Mutating a nanobody against a bacterial DUF6881 protein

The target is a bacterial DUF6881 domain-containing protein: MSQARSYLRVEWVHDFATEPVMLYSELDDEMWELRKVEVFRNGTAGCADQNGRTGDTKLSKEPLPSIEEIGADPQFKPVEIGADEFEKIWTQYAS

The starting nanobody, numbered sequentially along its chain, is: QVQLQESGGGLVQPGGSLRLSCAASGSISRFNFMGWYRQPPGKQREWVATIDGGGKANYADSVKGRFAISRDNAKNTVYLQMNDLKPEDTAVYYCNANRRLEFSWGQGTQVTVSS

The predicted pose of the binder on its target:
Amino acid sequence: MSQARSYLRVEWVHDFATEPVMLYSELDDEMWELRKVEVFRNGTAGCADQNGRTGDTKLSKEPLPSIEEIGADPQFKPVEIGADEFEKIWTQYAS
Amino acid sequence: QVQLQESGGGLVQPGGSLRLSCAASGSISRFNFMGWYRQPPGKQREWVATIDGGGKANYADSVKGRFAISRDNAKNTVYLQMNDLKPEDTAVYYCNANRRLEFSWGQGTQVTVSS
Repeated sequence: MSQARSYLRVEWVHDFATEPVMLYSELDDEMWELRKVEVFRNGTAGCADQNGRTGDTKLSKEPLPSIEEIGADPQFKPVEIGADEFEKIWTQYAS
Repeated sequence: QVQLQESGGGLVQPGGSLRLSCAASGSISRFNFMGWYRQPPGKQREWVATIDGGGKANYADSVKGRFAISRDNAKNTVYLQMNDLKPEDTAVYYCNANRRLEFSWGQGTQVTVSS
């Protein structure tokens, strides 16, 4: 049975070449990641779900913090997004 | 996975100083963001400061100019120098590591600023 889901896009502002610049999460009602996409500065991405992953991307082993906690440090710019935006990114990178 | 242990809390008079330390163990890299949060009595935990692996620091407005975060990567340790302490700084201070939004927390150290 499908649970209520939320979707998060987090822009991460930094100069490292080896860390993602955008993090997308599909979250259950307890803030556990169900799917994740990490997009890197060079346009490549890593993906993860409960069945597998690409690259070094892994689902969090903890519930994500609240959007307020994420955005308290201005390096991170979280935005709640719709399912359509997440599915577009997932389809683009997970296939 | 990062494991964190804070130390250096205590009782101090207003205007005084304390230095908190946070020892990190496990797999830590220069890309982990280390930081400090605090939970004042009866309030929600609030962000204090963050430092990245390259040493770039950010501060909450309420502590800017009084607190300084630093990082010794060779010792896997993060410090919070707290100067000009005020009663409003009374809180349990938590060390935090943030790896791609996976937060890790220490157990906390009590700082009490009281006349």

All structures and binding outcomes here are computed rather than measured.

In the binder's CDR1, R30 makes no steady contact, while F31 rests against target F16 and E19. Would R30→S + F31→G strengthen the predicted grip? Yes, it does, and this mutant becomes the parent sequence. S30 grazes target E19, and G31 grazes W12 and E19. Less bulk may let the loop settle better, though neither mutation can be credited alone.

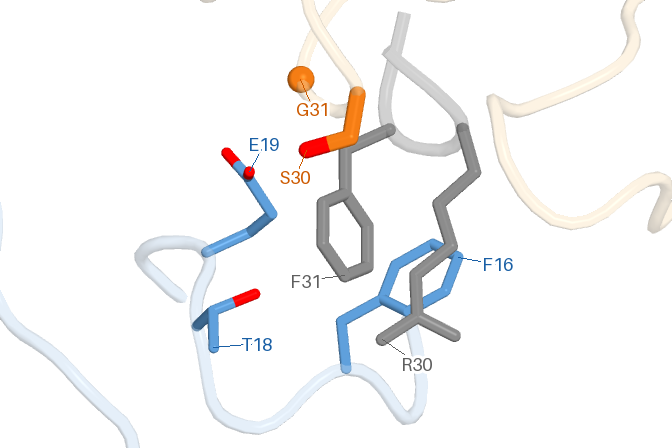
R30→S + F31→G near target F16, T18 and E19, with old side chains gray, new ones orange and target residues blue. In every panel, a dashed line is a polar contact in that particular model; a bond that most other predictions lack is treated as absent in the text.

Binder N58, in CDR2, only brushes target Q75. Would N58→F change predicted binding? No, essentially not, so the parent sequence stays. The ring does lie against Q75, but covering a polar side chain probably earns little.

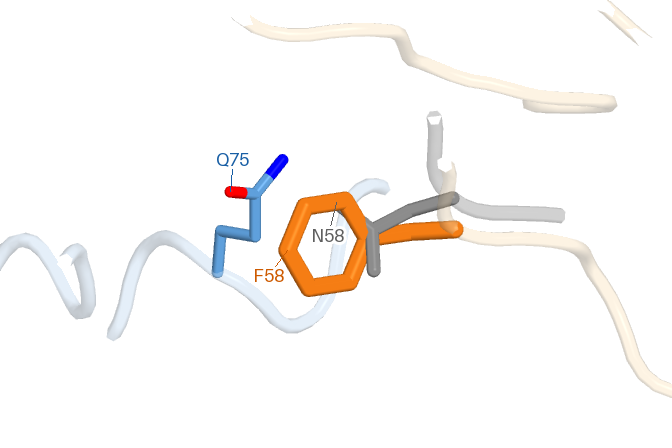
N58→F beside target Q75.

Say we engineer T50→D into CDR2, where the threonine hydrogen-bonds to target D73. Gain, loss, or no real change? A predicted loss. D50 finds a hydrogen bond to target Q75 but sits close to D73, and repulsion between the carboxylates is the likely cost.

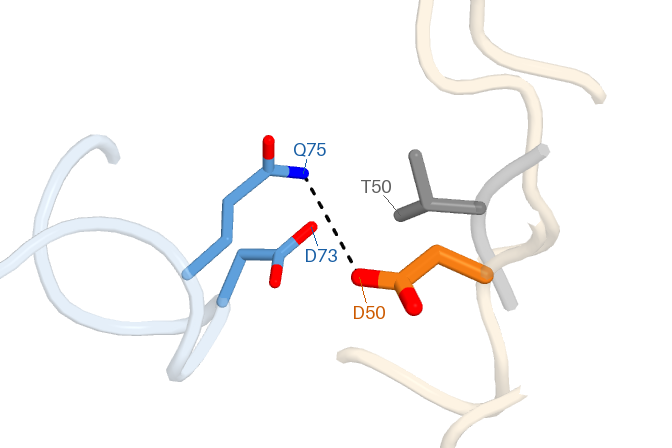
T50→D with target D73 and Q75.

In CDR3, binder R100 forms salt bridges with target E19 and E38 and leans on P20. Would you expect R100→F to loosen the hold? Yes, the predicted hold is far looser, and no reliable pose emerges. This acidic spot presumably needs a positive charge, which phenylalanine lacks.

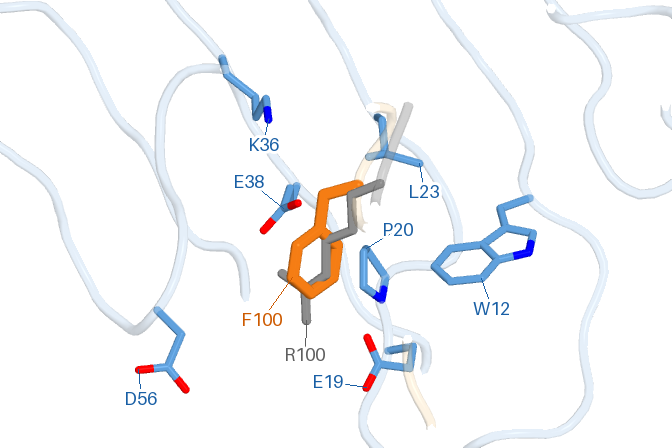
R100→F among target W12, E19, P20, L23 and E38.

Also in CDR3, N98 grazes target F76, and F103 sits on target P65. Would you expect N98→S + F103→D to help the binder engage? No, it should hinder engagement severely, and the binder cannot be placed with confidence. A charge against proline's nonpolar ring is a plausible cause, but the two mutations are not separated.

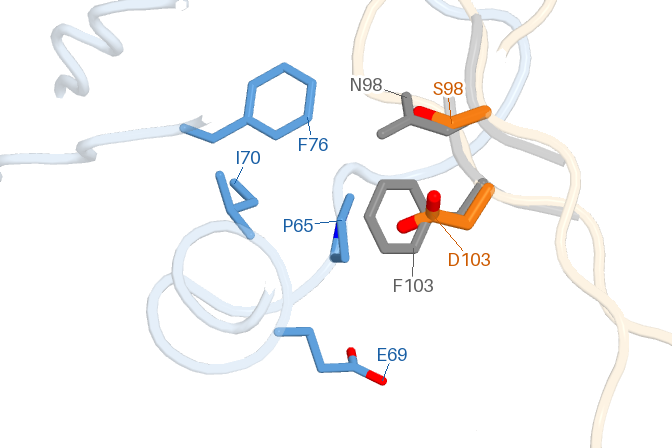
N98→S + F103→D laid onto the earlier design's pose, with target P65, E69, I70 and F76.

Binder L101, in CDR3, nestles against target V10, I70 and F76. Give me a call on L101→N: keep, cut, or indifferent? Cut; predicted binding falls sharply, with no dependable pose. Asparagine is about leucine's size, but its polar amide probably finds no partner in this greasy pocket.

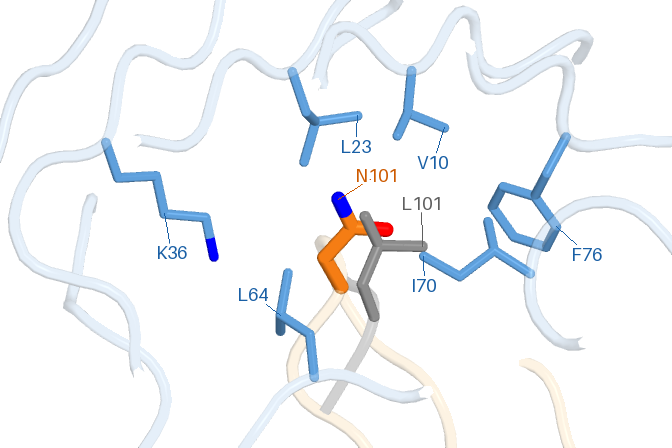
L101→N among target V10, L23, L64, I70 and F76.

Binder R100 pairs with target E19 and E38, and L101 occupies that pocket. Would R100→N + L101→W strengthen the predicted grip? No, it weakens it greatly and leaves the pose uncertain. The charge is gone and tryptophan may be too large; either could be enough.

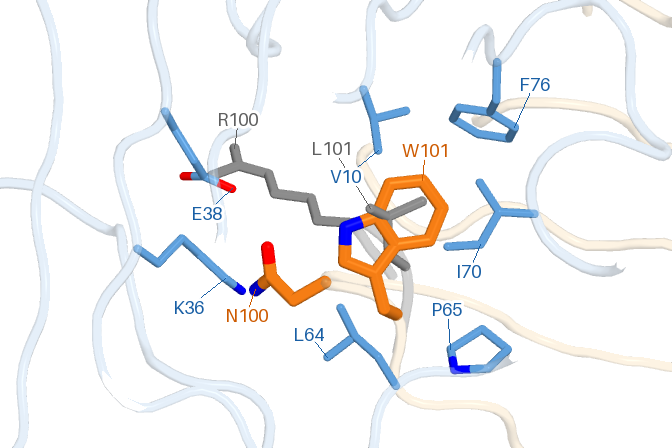
R100→N + L101→W with target V10, E38, L64, I70 and F76.

In CDR3, E102 hydrogen-bonds to the backbone of target K61 and lies against K61 and E62, while F103 covers P65. Would E102→D + F103→L change predicted binding? Yes, it becomes far weaker. D102 only skims target S60, K61 and E62, while L103 touches P65 and E69. Shorter reach, the missing ring, or both could be responsible.

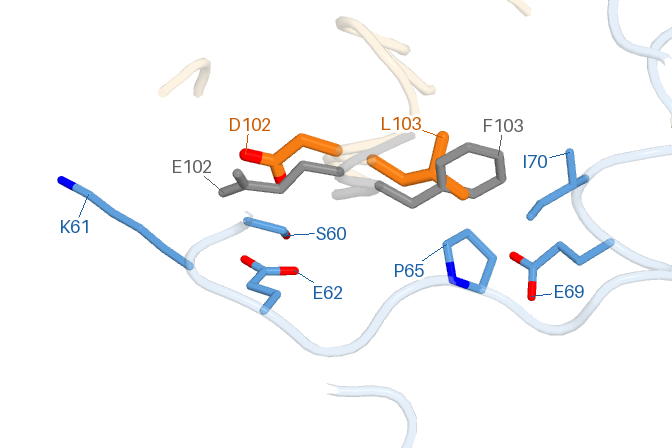
E102→D + F103→L with target S60, K61, E62, P65 and E69.

Say we engineer R100→K, replacing the arginine that bridges target E19 and E38. Gain, loss, or no real change? A predicted gain, and this becomes the parent sequence. K100 keeps the E38 salt bridge and the P20 contact, and reaches target W12. Binder N98 gains a hydrogen bond to target Q75 and L101 reaches L64, although E102 loses its contacts with K61 and E62. The slimmer cation may seat the loop better.

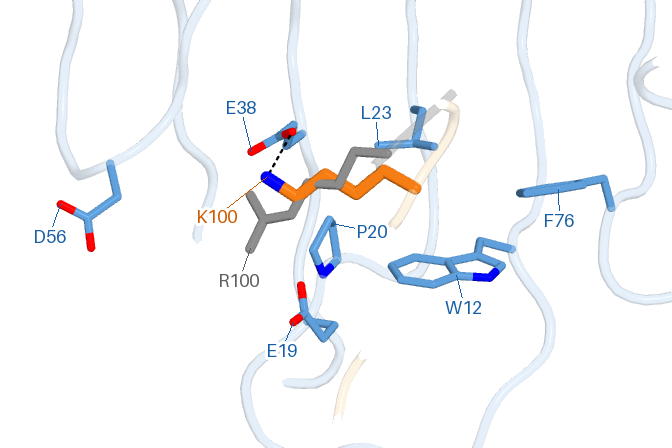
R100→K among target W12, E19, P20, L23 and E38.

Binder F103 now rests on target F76. Would you expect F103→Y to loosen the hold? No, the predicted hold is about the same, and the parent sequence stays. Y103 lies on target P65, suggesting that either aromatic ring serves here.

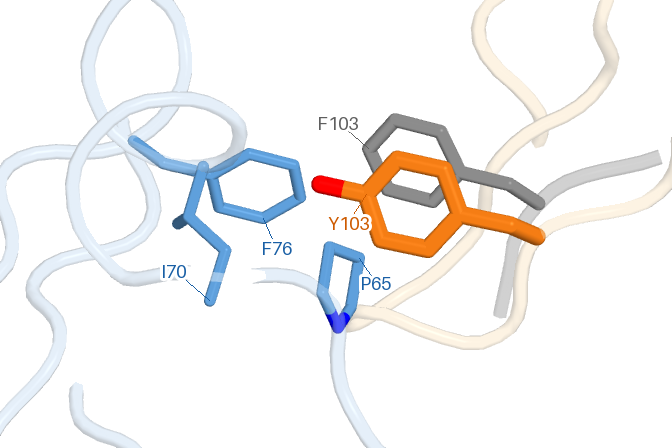
F103→Y with target P65, I70 and F76.

Binder T50 hydrogen-bonds to target D73, and R99, in CDR3, forms a salt bridge with E19. Would you expect T50→P + R99→K to help engagement? No, it should hinder it badly, and no trustworthy pose results. Proline removes the hydroxyl and may distort the strand, though lysine could share the blame.

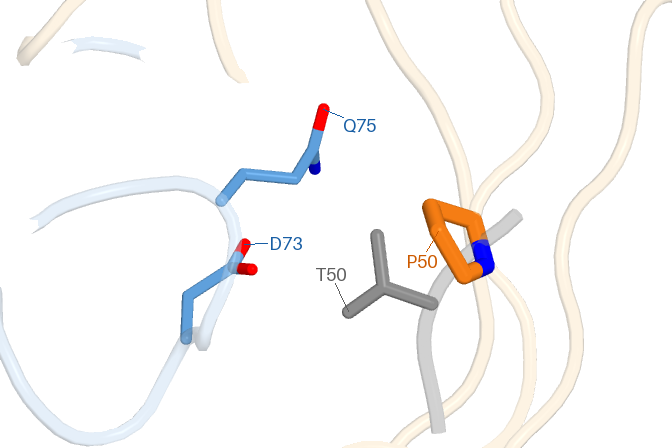
T50→P with target D73 and Q75.

Binder G31 grazes target W12 and F16, while K100 contacts W12, P20 and E38. Your call on G31→F + K100→R: keep, cut, or indifferent? Cut; predicted binding worsens. F31 meets target T18 and E19, and R100 bridges E19 and E38 again and bonds to the T18 backbone, but leaves W12. The result fits the earlier preference for lysine, and shows that extra polar contacts need not help.

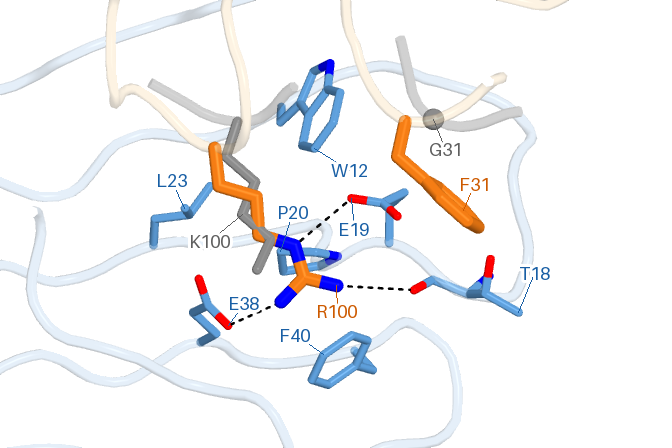
G31→F + K100→R with target W12, T18, E19, P20 and E38.

Binder T50 bonds to target D73, and F103 lies against F76. Would T50→V + F103→E strengthen the predicted grip? No, it weakens it drastically, with no settled pose. Valine keeps threonine's shape without its hydroxyl, and glutamate brings charge to a nonpolar patch, so both are suspects.

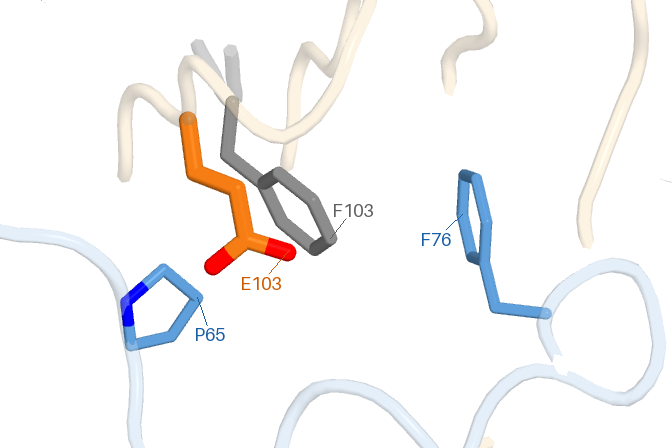
F103→E with target P65 and F76.

Binder S29, in CDR1, has no steady contact, whereas N98 hydrogen-bonds to target Q75 and touches F76. Would S29→D + N98→G change predicted binding? No, hardly at all, and the parent sequence stays. Neither new residue holds a contact, so those of N98 look dispensable, perhaps because binder F33 moves against target F76.

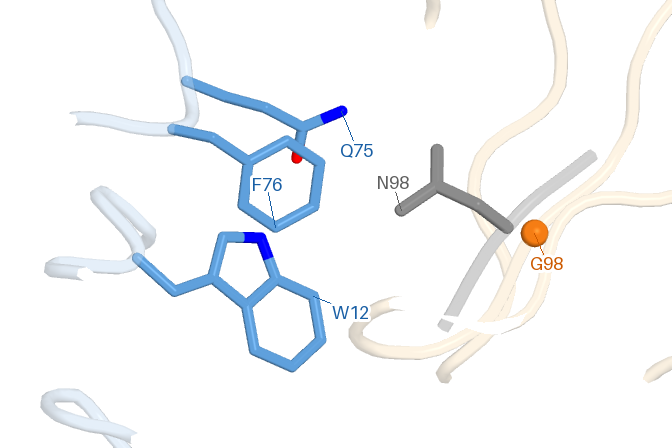
N98→G with target W12, Q75 and F76.

Say we engineer N32→V + N98→V, where N32 in CDR1 brushes target F16 and N98 meets Q75 and F76. Gain, loss, or no real change? A predicted loss. V32 has no steady contact, and V98 keeps only F76. Since glycine gave up the Q75 bond without evident cost, the contacts explain little; branched side chains may strain the loops.

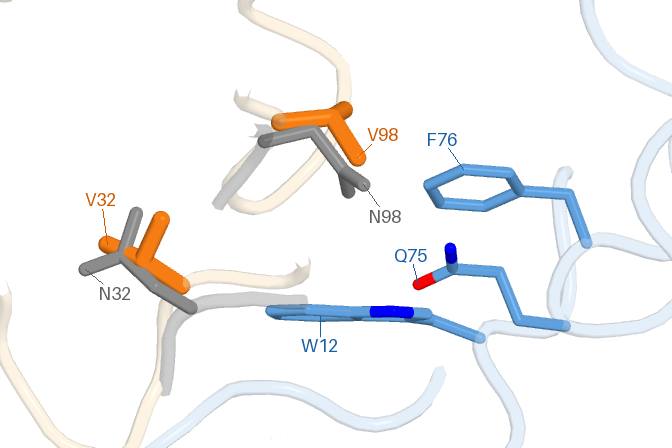
N32→V + N98→V with target W12, Q75 and F76.

Binder S29 sits free of the target, and F103 contacts its F76. Would you expect S29→D + F103→L to loosen the hold? Yes, the predicted hold is much looser. D29 stays clear, L103 shifts to target P65, and binder R99 loses its E19 salt bridge. Because S29→D was tolerated alongside N98→G, losing the ring is the likelier cause.

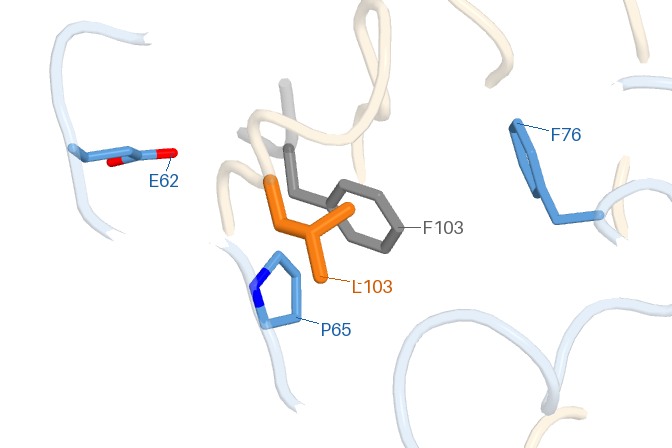
F103→L with target E62, P65 and F76.

Binder N98 meets target Q75 and F76, and R99 pairs with E19. Would you expect N98→Y + R99→V to help engagement? No, it should hinder it greatly, and the binder's placement becomes unreliable. Tyrosine may crowd the interface, while valine cannot form the salt bridge.

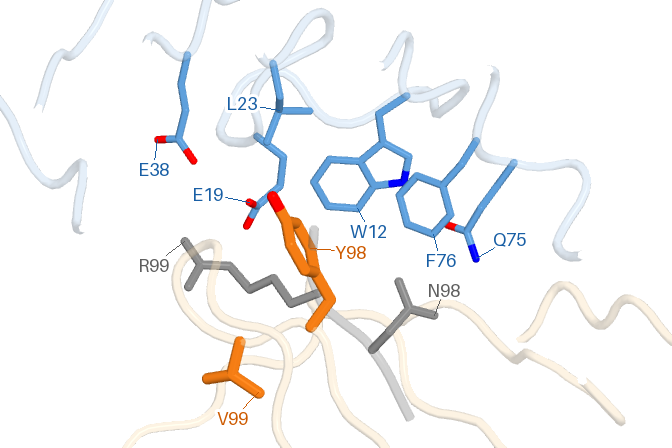
N98→Y + R99→V with target W12, E19, Q75 and F76.

In CDR1, F33 lies against target W12, H14, F16 and Q75; in CDR2, G53 skims F16. Your call on F33→W + G53→W: keep, cut, or indifferent? Keep; predicted binding improves, giving a new parent sequence. W33 retains those contacts and adds a hydrogen bond to Q75, while W53 still only skims F16. The larger ring at 33, with its hydrogen-bond donor, is the likelier contributor, though it is not tested alone.

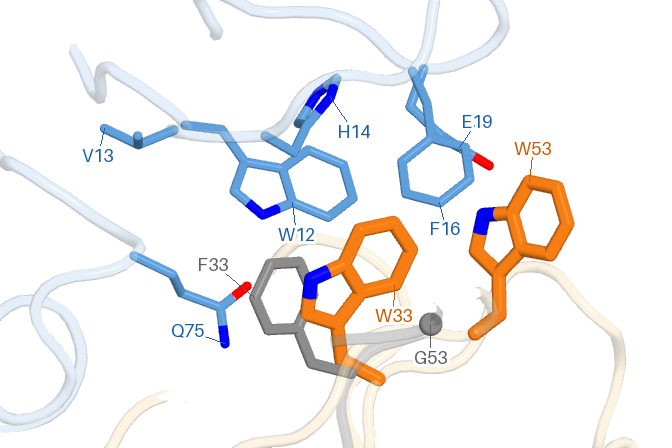
F33→W + G53→W with target W12, H14, F16 and Q75.

Binder T50 bonds to target D73, and L101 fits among V10, L64, I70 and F76. Would T50→Q + L101→V strengthen the predicted grip? No, it weakens it heavily, with no credible pose. Glutamine may be too long for its place, and valine too short for the pocket.

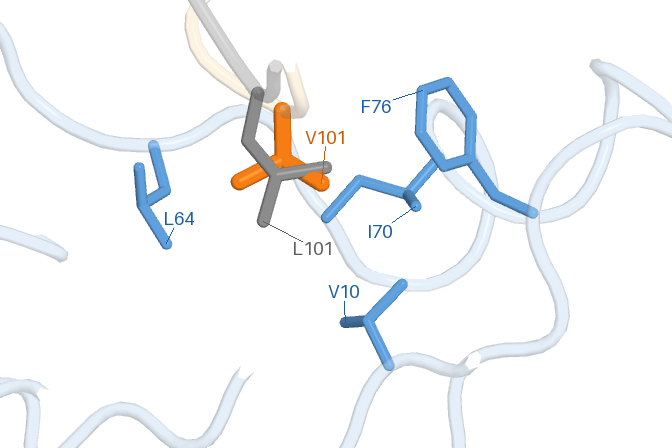
L101→V among target V10, L64, I70 and F76.

The best design carries R30→S + F31→G + F33→W + G53→W + R100→K, and is predicted to bind far better than the start, with a confidently modelled interface: QVQLQESGGGLVQPGGSLRLSCAASGSISSGNWMGWYRQPPGKQREWVATIDWGGKANYADSVKGRFAISRDNAKNTVYLQMNDLKPEDTAVYYCNANRKLEFSWGQGTQVTVSS

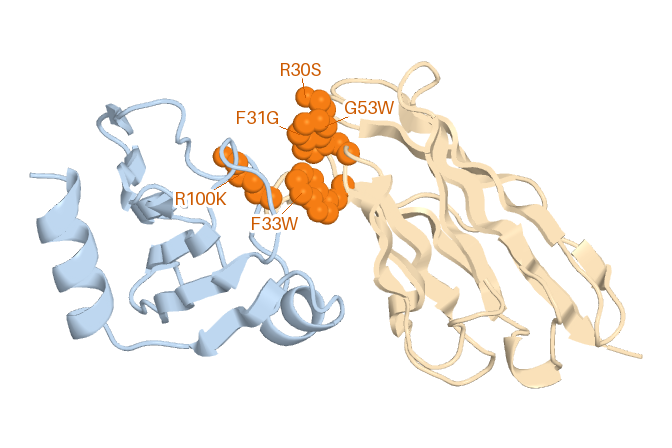
The whole final complex, target pale blue and binder pale orange, with side chains that differ from the start as orange spheres.

So what does this target want? The predictions favor a CDR3 that sets positive charge beside nonpolar packing: R99 against target E19, lysine over arginine at 100 against E38 and W12, leucine at 101 among V10, L64, I70 and F76, and phenylalanine or tyrosine at 103 near P65 and F76. Binder E102 reaches target S60 and the K61 backbone.

Outside CDR3, they favor W33 against target W12, H14, F16 and Q75, and threonine at 50 bonding to D73, which framework W47 also contacts. Binder K56 adds a salt bridge to target D15. Small residues at 30 and 31 do well together, and 29 and 58 appear forgiving.

The clearest things to avoid are an acid at 50, an uncharged ring at 100 and a polar residue at 101. The predictions also disfavor losing the ring at 103, resizing 101 or replacing R99, although that evidence comes only from paired mutations.